Side-chain replacements in an antibody Fv against an SCP2 domain-containing protein

The site on this SCP2 domain-containing protein from Chloroflexota mixes nonpolar helical side chains with charged residues on neighboring strands and loops. An antibody has to cover the nonpolar surface while leaving the polar groups with partners or access to water. All structures and binding effects described here are predicted in silico, and none is measured.

Target sequence: MEPPPGLTCRDAIRGMPLAFNAHAAAGLRAVIQFRITGAEPGDYYLRIAGGECFFHEGVFDKPDVSIHARSEVWLAIAHGELDGTLAYLTGRYRVEGNVWLLIRLKSLFSATGKA

Starting Fv: VH: EVQLVESGGGLVQPGGSLRLSCAASGFTSFISLDHWVRQAPGKGLEWVASILPSSGTTSYADSVKGRFTISADTSKNTAYLQMNSLRAEDTAVYYCARTQIDLDSKYYEGHDGEIDYWGQGTLVTVSS VL: DIQMTQSPSSLSASVGDRVTITCRASQSIDNGVAWYQQKPGKAPKLLIYSDSTLQSGVPSRFSGSRSGTDFTLTISSLQPEDFATYYCQQVDDDIYTFGQGTKVEIK

Computed backbone of the complex, before any changes:
Amino acid sequence: MEPPPGLTCRDAIRGMPLAFNAHAAAGLRAVIQFRITGAEPGDYYLRIAGGECFFHEGVFDKPDVSIHARSEVWLAIAHGELDGTLAYLTGRYRVEGNVWLLIRLKSLFSATGKA
Amino acid sequence: EVQLVESGGGLVQPGGSLRLSCAASGFTSFISLDHWVRQAPGKGLEWVASILPSSGTTSYADSVKGRFTISADTSKNTAYLQMNSLRAEDTAVYYCARTQIDLDSKYYEGHDGEIDYWGQGTLVTVSS
Amino acid sequence: DIQMTQSPSSLSASVGDRVTITCRASQSIDNGVAWYQQKPGKAPKLLIYSDSTLQSGVPSRFSGSRSGTDFTLTISSLQPEDFATYYCQQVDDDIYTFGQGTKVEIK
Repeated sequence: MEPPPGLTCRDAIRGMPLAFNAHAAAGLRAVIQFRITGAEPGDYYLRIAGGECFFHEGVFDKPDVSIHARSEVWLAIAHGELDGTLAYLTGRYRVEGNVWLLIRLKSLFSATGKA
Repeated sequence: EVQLVESGGGLVQPGGSLRLSCAASGFTSFISLDHWVRQAPGKGLEWVASILPSSGTTSYADSVKGRFTISADTSKNTAYLQMNSLRAEDTAVYYCARTQIDLDSKYYEGHDGEIDYWGQGTLVTVSS
Repeated sequence: DIQMTQSPSSLSASVGDRVTITCRASQSIDNGVAWYQQKPGKAPKLLIYSDSTLQSGVPSRFSGSRSGTDFTLTISSLQPEDFATYYCQQVDDDIYTFGQGTKVEIK
């Protein structure tokens, strides 16, 4: 199950913990930073530890991965309208840090039997 | 390094079919977007189709949509182009090509759909 | 779809000349543009990606830039091995478009 999409990119990211797959994240400690630009700019991060995921506003000092995307691009990915790996390969957004975490996002945020 | 080798080109009648293969070798831990790009004799490069093998997501040029099908076999690191209802204007050298991320790299590099790797090409001639 | 109009279609130049090739996009592009070199009978070779980043092994006499919807490939001092056809390339909405090519010939 996809996380419930909101009307904004912030709402889409804020909703990601609701779709968090604790089983897929067994043993993972990570911080995923979002640096959103475009029509609805904002900085957000997700903290994963102890089988839990929490949304925060702001910039984490040393995130494990930092995703730099326009709000409309990330929203399309969150809605499943754009494949995130394809978007990365074709320059729709930029990533700094641990690219393995980027690739795992689908499994980490797929709580309803898609892990 | 990744090496791409095309096969399956040849002479075919209009309305006929042909299947091209692209075998990739020399690998690390990577994610790739596989392409077919063609070049008619004396003409420029024309993109034909792409596939992301990890998800099966495909895209096609309007000129081939409905007639050509791109596919991939990840277990063999091979991409294919099934070409049906061939026309004279499909005559070209067909290159397989790849946009690739090396997942073992410790350095971030931007990607903008650049095509890092190209095969040698295989000639398809559609003529009566 | 975004069209890439490449100019000139051909040019004649001498060794040592500065050569400039331009691609113009029909509309604004968020992505970077790539440039390829192709010699007769050979596959294309990536020279530049993301507008201005040189691919590994590409000589520093090659450079790329962007100004609005105009993208430029420059060869600062043409060498004998640079006589070839050059293509720009972009992708938008998973549709790839090449410029028509610029043939650089010996004067």

Numbering is sequential along each chain. Antibody residues are marked heavy or light, and all others belong to the target. Initially, the heavy-chain loops cover target Leu86, Tyr88, Leu89, Trp100 and Ile103, while the light chain meets Leu86 and the stretch from Thr90 to Arg92. Each design is made from, and compared with, the working design, which is the best one so far.

The first design carries heavy Gly113Gln in CDR-H3, where the glycine forms a backbone-to-backbone hydrogen bond with target Leu89. It is predicted to bind worse. The glutamine makes no steady contact, and hydrogen bonds from heavy Ser55 to Asp83 and heavy His111 to Gly91 disappear, although new contacts form elsewhere. A side chain here probably disturbs the close approach of the two backbones.

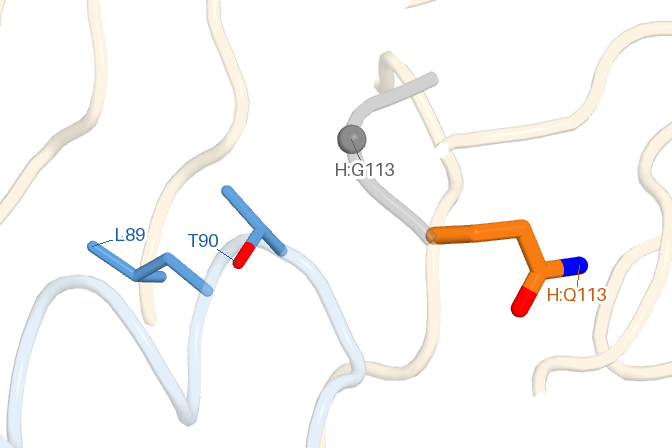
Heavy Gly113Gln beside target Leu89 and Thr90, with the old side chain in gray, the new one in orange and target residues in blue. The close-ups each come from a single predicted structure, whose polar contacts are dashed; a bond that most other predictions lack is treated as absent in the text.

Heavy Ser29Tyr replaces a CDR-H1 serine that only grazes target Trp100. Computed binding goes down sharply. The complex can no longer be modelled with confidence. The ring may be too large for this spot, but so faint an original contact says little about the cause.

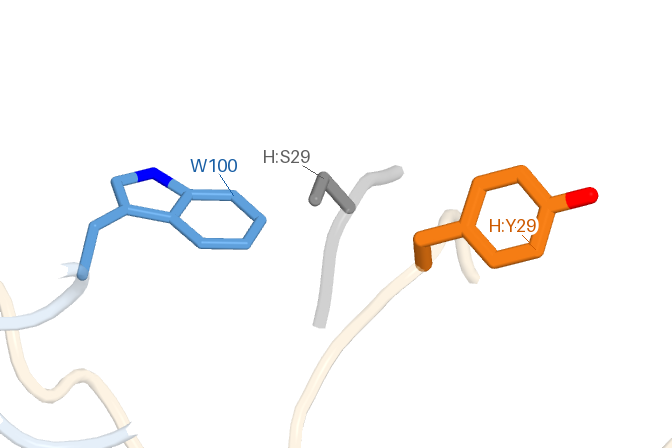
Heavy Ser29Tyr, laid onto the earlier design's pose, near target Trp100.

Also in CDR-H1, heavy Leu33Asn changes a side chain that rests against target Leu86. This replacement is predicted to destabilize the complex severely, and no reliable binding geometry emerges. Asparagine is close to leucine in size, but its amide is probably a poor partner for a nonpolar helix face.

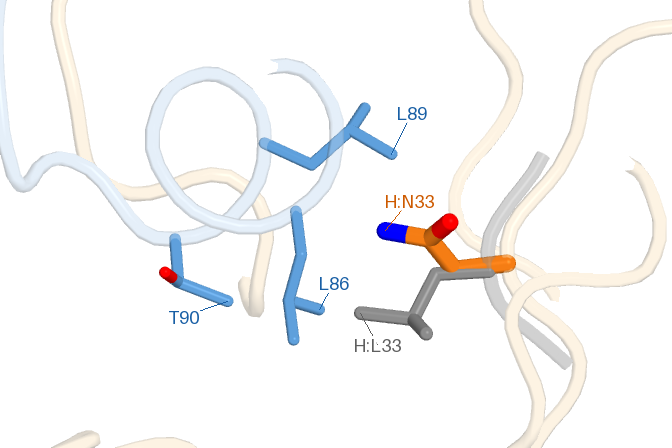
Heavy Leu33Asn, laid onto the earlier design's pose, with target Leu86, Leu89 and Thr90.

Heavy Leu33Gly removes the same side chain from target Leu86 altogether. The design underperforms by a wide margin in silico, and its placement on the target is uncertain. Taken with the asparagine result, this suggests that the position needs nonpolar bulk, which neither replacement supplies.

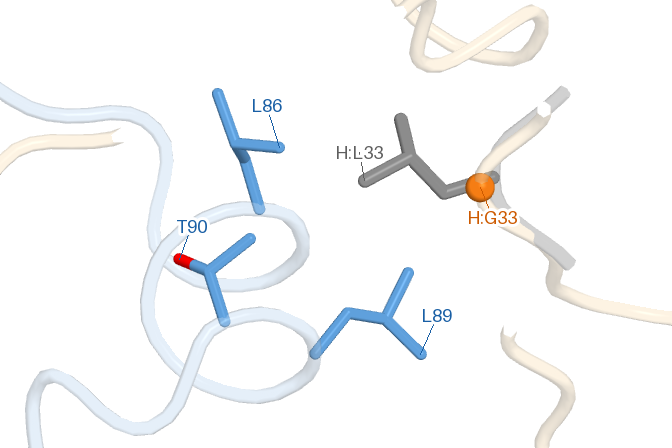
Heavy Leu33Gly with target Leu86, Leu89 and Thr90.

In CDR-H2, heavy Leu52Lys exchanges a leucine lying against target Thr85 and Leu86. The replacement is predicted to be very harmful. No dependable model of the complex results, plausibly because a charged group, costly to strip of water, now occupies a nonpolar contact.

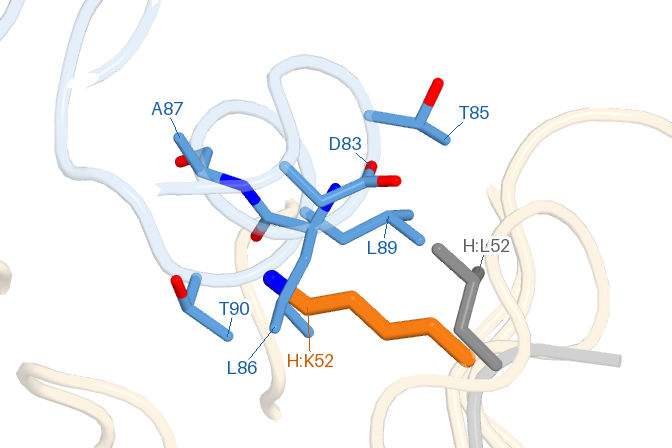
Heavy Leu52Lys, laid onto the earlier design's pose, near target Asp83, Thr85 and Leu86.

Heavy Tyr108Phe removes the hydroxyl from a CDR-H3 residue that brushes target Tyr88, Val95 and Glu96. The design is predicted to bind far worse, and the Fv has no well-defined position on the target. The tyrosine's slight contacts do not explain so large an effect.

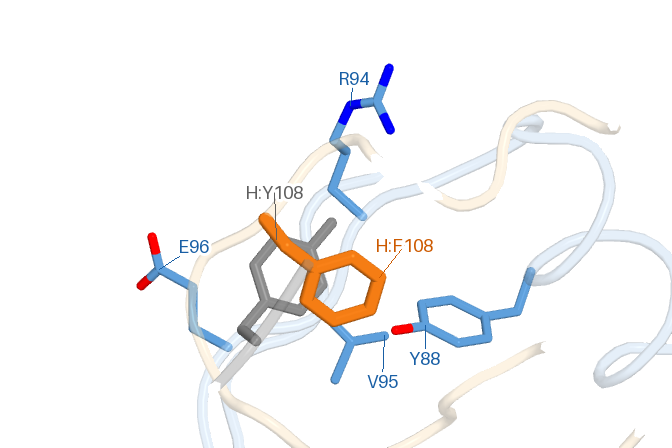
Heavy Tyr108Phe, laid onto the earlier design's pose, with target Tyr88, Val95 and Glu96.

Heavy Asp112Tyr replaces the CDR-H3 aspartate that forms a salt bridge with target Arg94. Computed binding falls steeply. The modelled complex is too uncertain to assign contacts. Tyrosine cannot keep the charge pair, and its ring may crowd the place where the loop meets the target backbone, but this design cannot separate the two effects. The starting Fv is still the working design.

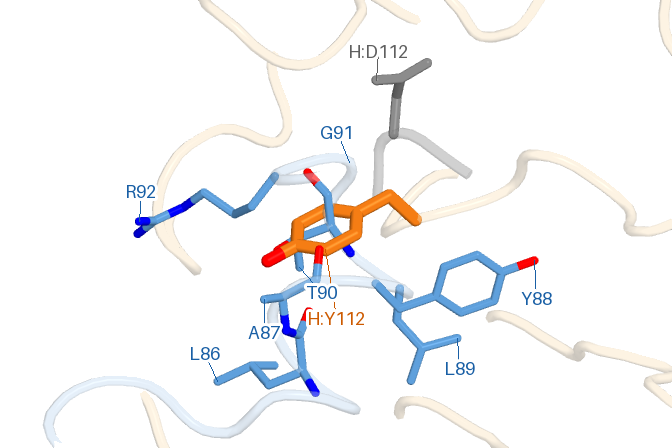
Heavy Asp112Tyr, laid onto the earlier design's pose, beside target Leu86 through Arg92.

Heavy Thr57Ile alters a CDR-H2 threonine in marginal contact with target Asp83 and Leu86. It is predicted to stabilize the complex. The isoleucine packs against Asp83 and heavy Tyr107 gains contact with Glu96, while the hydrogen bond from heavy Ser55 to Asp83 is lost. Isoleucine keeps threonine's branched shape with more nonpolar surface, which likely fills this edge of the interface better. This becomes the working design.

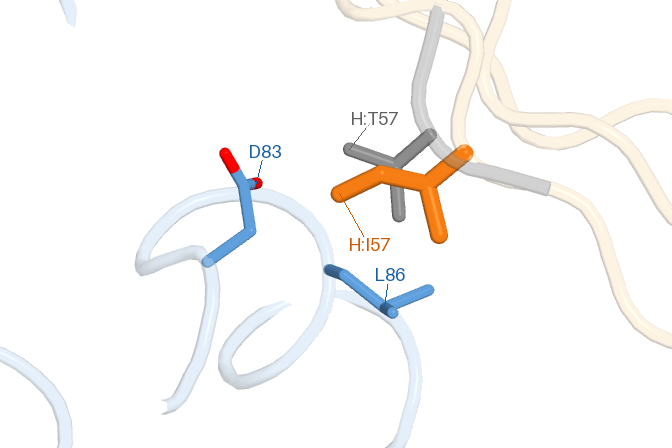
Heavy Thr57Ile with target Asp83 and Leu86.

The next design combines heavy Leu103Pro + heavy Asp112Gly + heavy Asp116Glu + light Gly32Pro. Beforehand, heavy Leu103 packs against target Trp100 and Ile103, heavy Asp112 pairs with Arg94, heavy Asp116 has no steady contact, and light Gly32 in CDR-L1 skims Arg94. The combination outperforms the working design in silico, and all four replacements are carried forward.

Heavy Pro103 now just reaches Trp100, heavy Gly112 lies lightly along Tyr88 to Gly91, heavy Glu116 stays out of contact, and light Pro32 packs against Gly91. Heavy Leu33, Ile57 and Ile101 gain contacts with target Leu89, Leu86 and Ile103, respectively. Heavy His111 loses its contacts with Leu89 and Gly91, and light Asn31 its packing on Gly91. No single replacement can be credited. The salt bridge to Arg94 is dispensable in this setting, however, which suggests that bulk contributed to the outcome of heavy Asp112Tyr.

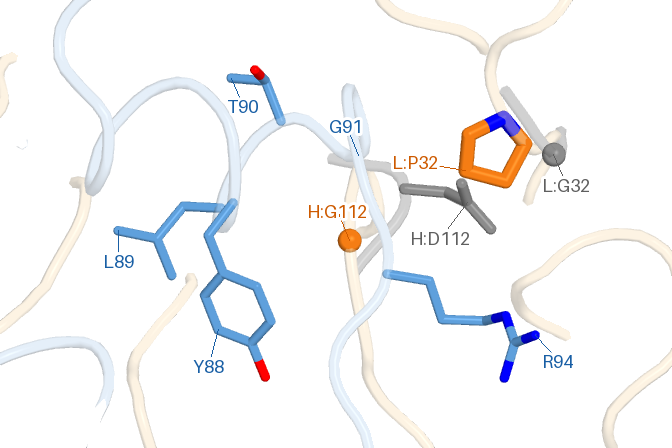
Heavy Asp112Gly and light Gly32Pro with target Tyr88 through Gly91 and Arg94.

Heavy Lys106Tyr replaces a CDR-H3 lysine that hardly touches target Gly97. The replacement is predicted to be harmless, with computed binding about level. The tyrosine packs against Asn98, but this apparently peripheral contact brings no net gain, and the lysine is kept.

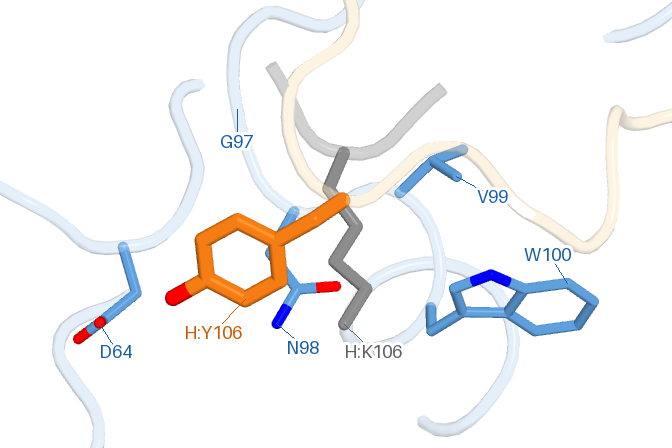
Heavy Lys106Tyr near target Gly97, Asn98 and Trp100.

Heavy Gly113Thr returns to the glycine whose backbone bonds to that of target Leu89. Computed binding goes down. The threonine packs against Thr90, heavy Tyr108 meets Tyr88, and heavy His111 packs against and hydrogen-bonds to Gly91. However, the backbone bond to Leu89 is lost, as are the packing of light Pro32 on Gly91 and a salt bridge between light Asp30 and Arg70. Glutamine and threonine both forfeit the Leu89 bond, so glycine's lack of a side chain probably enables it.

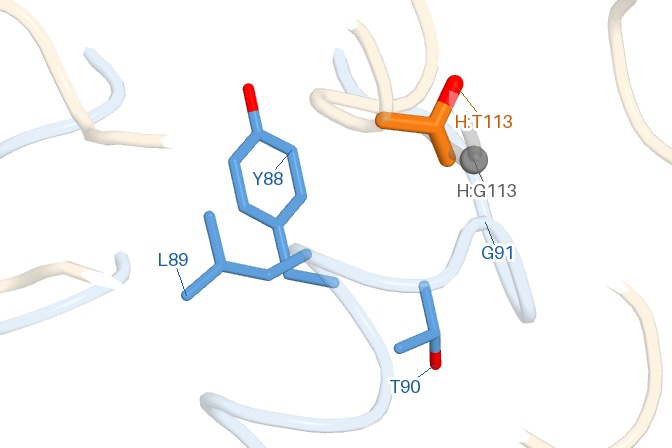
Heavy Gly113Thr with target Tyr88, Leu89, Thr90 and Gly91.

Another design carries heavy Ser29Ala + heavy Ile101Val + heavy Gly110Tyr + heavy Gly113Thr. In the working design, the serine grazes target Trp100, the CDR-H3 isoleucine packs against Tyr88, Trp100 and Ile103, and the two glycines form backbone hydrogen bonds with Val95 and Leu89, respectively. This set is predicted to bind much worse.

Heavy Ala29 makes no steady contact, and heavy Val101 touches Tyr88 and Val99 but no longer Trp100 or Ile103. Heavy Tyr110 keeps the Val95 bond and adds packing on Tyr88, while heavy Thr113 again trades the Leu89 bond for contact with Thr90. Heavy Ile57 and light Asp94 both lose Leu86, and light Pro32 loses Gly91. The drop exceeds that of heavy Gly113Thr alone, so the other replacements likely contribute, though their shares are unknown.

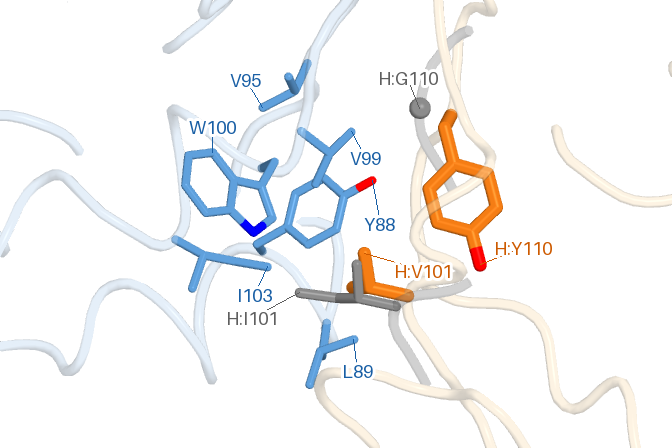
Heavy Ile101Val and heavy Gly110Tyr with target Tyr88, Val95, Val99, Trp100 and Ile103.

Heavy Ser32Val + heavy Leu52Asn + light Val91Ile + light Tyr96Ile alters CDR-H1, CDR-H2 and CDR-L3 together. Heavy Ser32 brushes target Leu89 and heavy Leu52 covers Thr85 and Leu86, while light Val91 packs against Thr90 and light Tyr96 grazes it. The combination is predicted to be strongly destabilizing and yields no trustworthy model of the complex. A polar residue at heavy position 52 is a plausible cause, given the lysine result, but it is not isolated here.

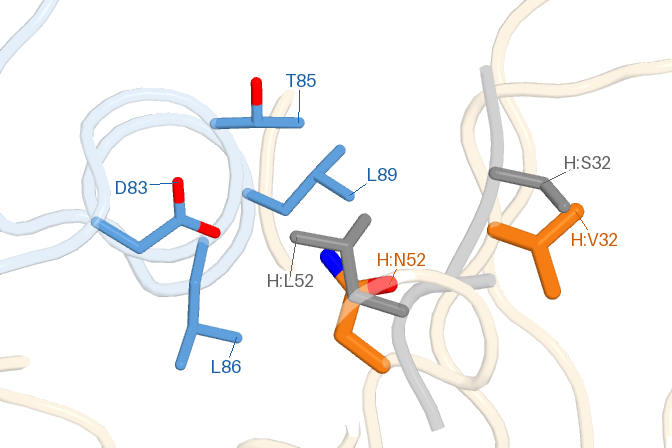
Heavy Leu52Asn and heavy Ser32Val with target Asp83, Thr85, Leu86 and Leu89.

Heavy Thr99Ile changes a CDR-H3 threonine that sits against target Leu89. It is predicted to be helpful. The isoleucine keeps that contact, and heavy Ile31 gains packing on Trp100. Exchanging a hydroxyl for hydrocarbon probably gives the target leucine a better-matched neighbor. The replacement joins the working design.

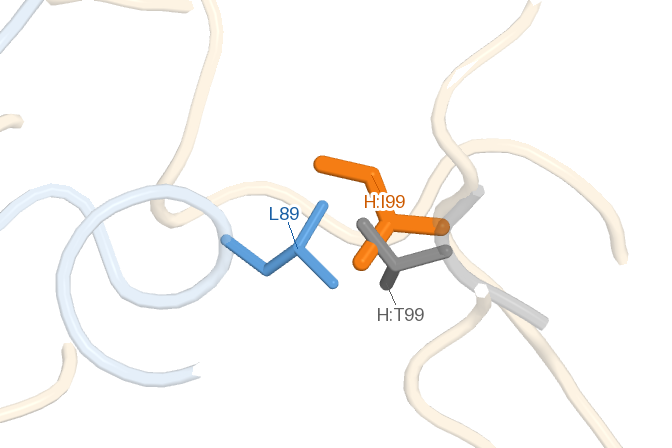
Heavy Thr99Ile with target Leu89.

The best design overall is therefore heavy Thr57Ile + heavy Thr99Ile + heavy Leu103Pro + heavy Asp112Gly + heavy Asp116Glu + light Gly32Pro. It is predicted to bind far better than the starting Fv, with a confidently modelled interface.

Its sequence is: VH: EVQLVESGGGLVQPGGSLRLSCAASGFTSFISLDHWVRQAPGKGLEWVASILPSSGITSYADSVKGRFTISADTSKNTAYLQMNSLRAEDTAVYYCARIQIDPDSKYYEGHGGEIEYWGQGTLVTVSS VL: DIQMTQSPSSLSASVGDRVTITCRASQSIDNPVAWYQQKPGKAPKLLIYSDSTLQSGVPSRFSGSRSGTDFTLTISSLQPEDFATYYCQQVDDDIYTFGQGTKVEIK

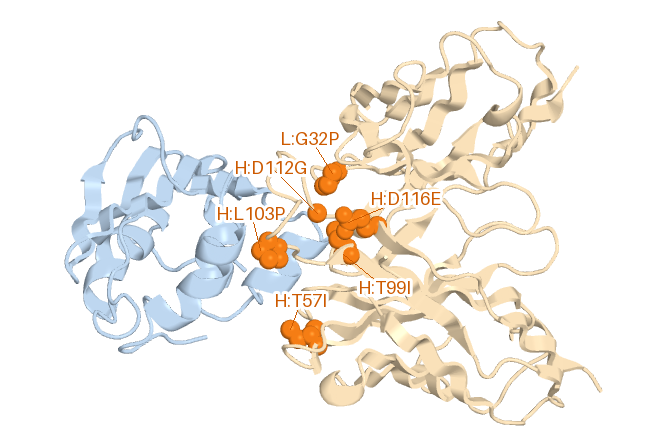
The whole final complex, with the target in pale blue, the Fv in pale orange and side chains that differ from the start as orange spheres.

For this target, the predictions favor aliphatic side chains over the helix bearing Thr85, Leu86 and Leu89, supplied by leucine at heavy 33 and 52 and isoleucine at heavy 57 and 99. Heavy Ile31 and Ile101 extend this cover to Trp100 and Ile103, and light Val91 meets Thr90, although none of the three is varied alone. Glycine is favored at heavy 113, where it bonds to the Leu89 backbone, and tyrosine over phenylalanine at heavy 108, for reasons that remain unclear.

Charge pairing appears more negotiable: the best design has light Asp30 paired with Arg70, but lacks the original bridge to Arg94 and tolerates heavy Glu109 near the like-charged Glu96. The predictions argue against polar or charged residues at heavy 33 and 52, an emptied heavy 33, tyrosine at heavy 29 or 112, and added side chains at heavy 113.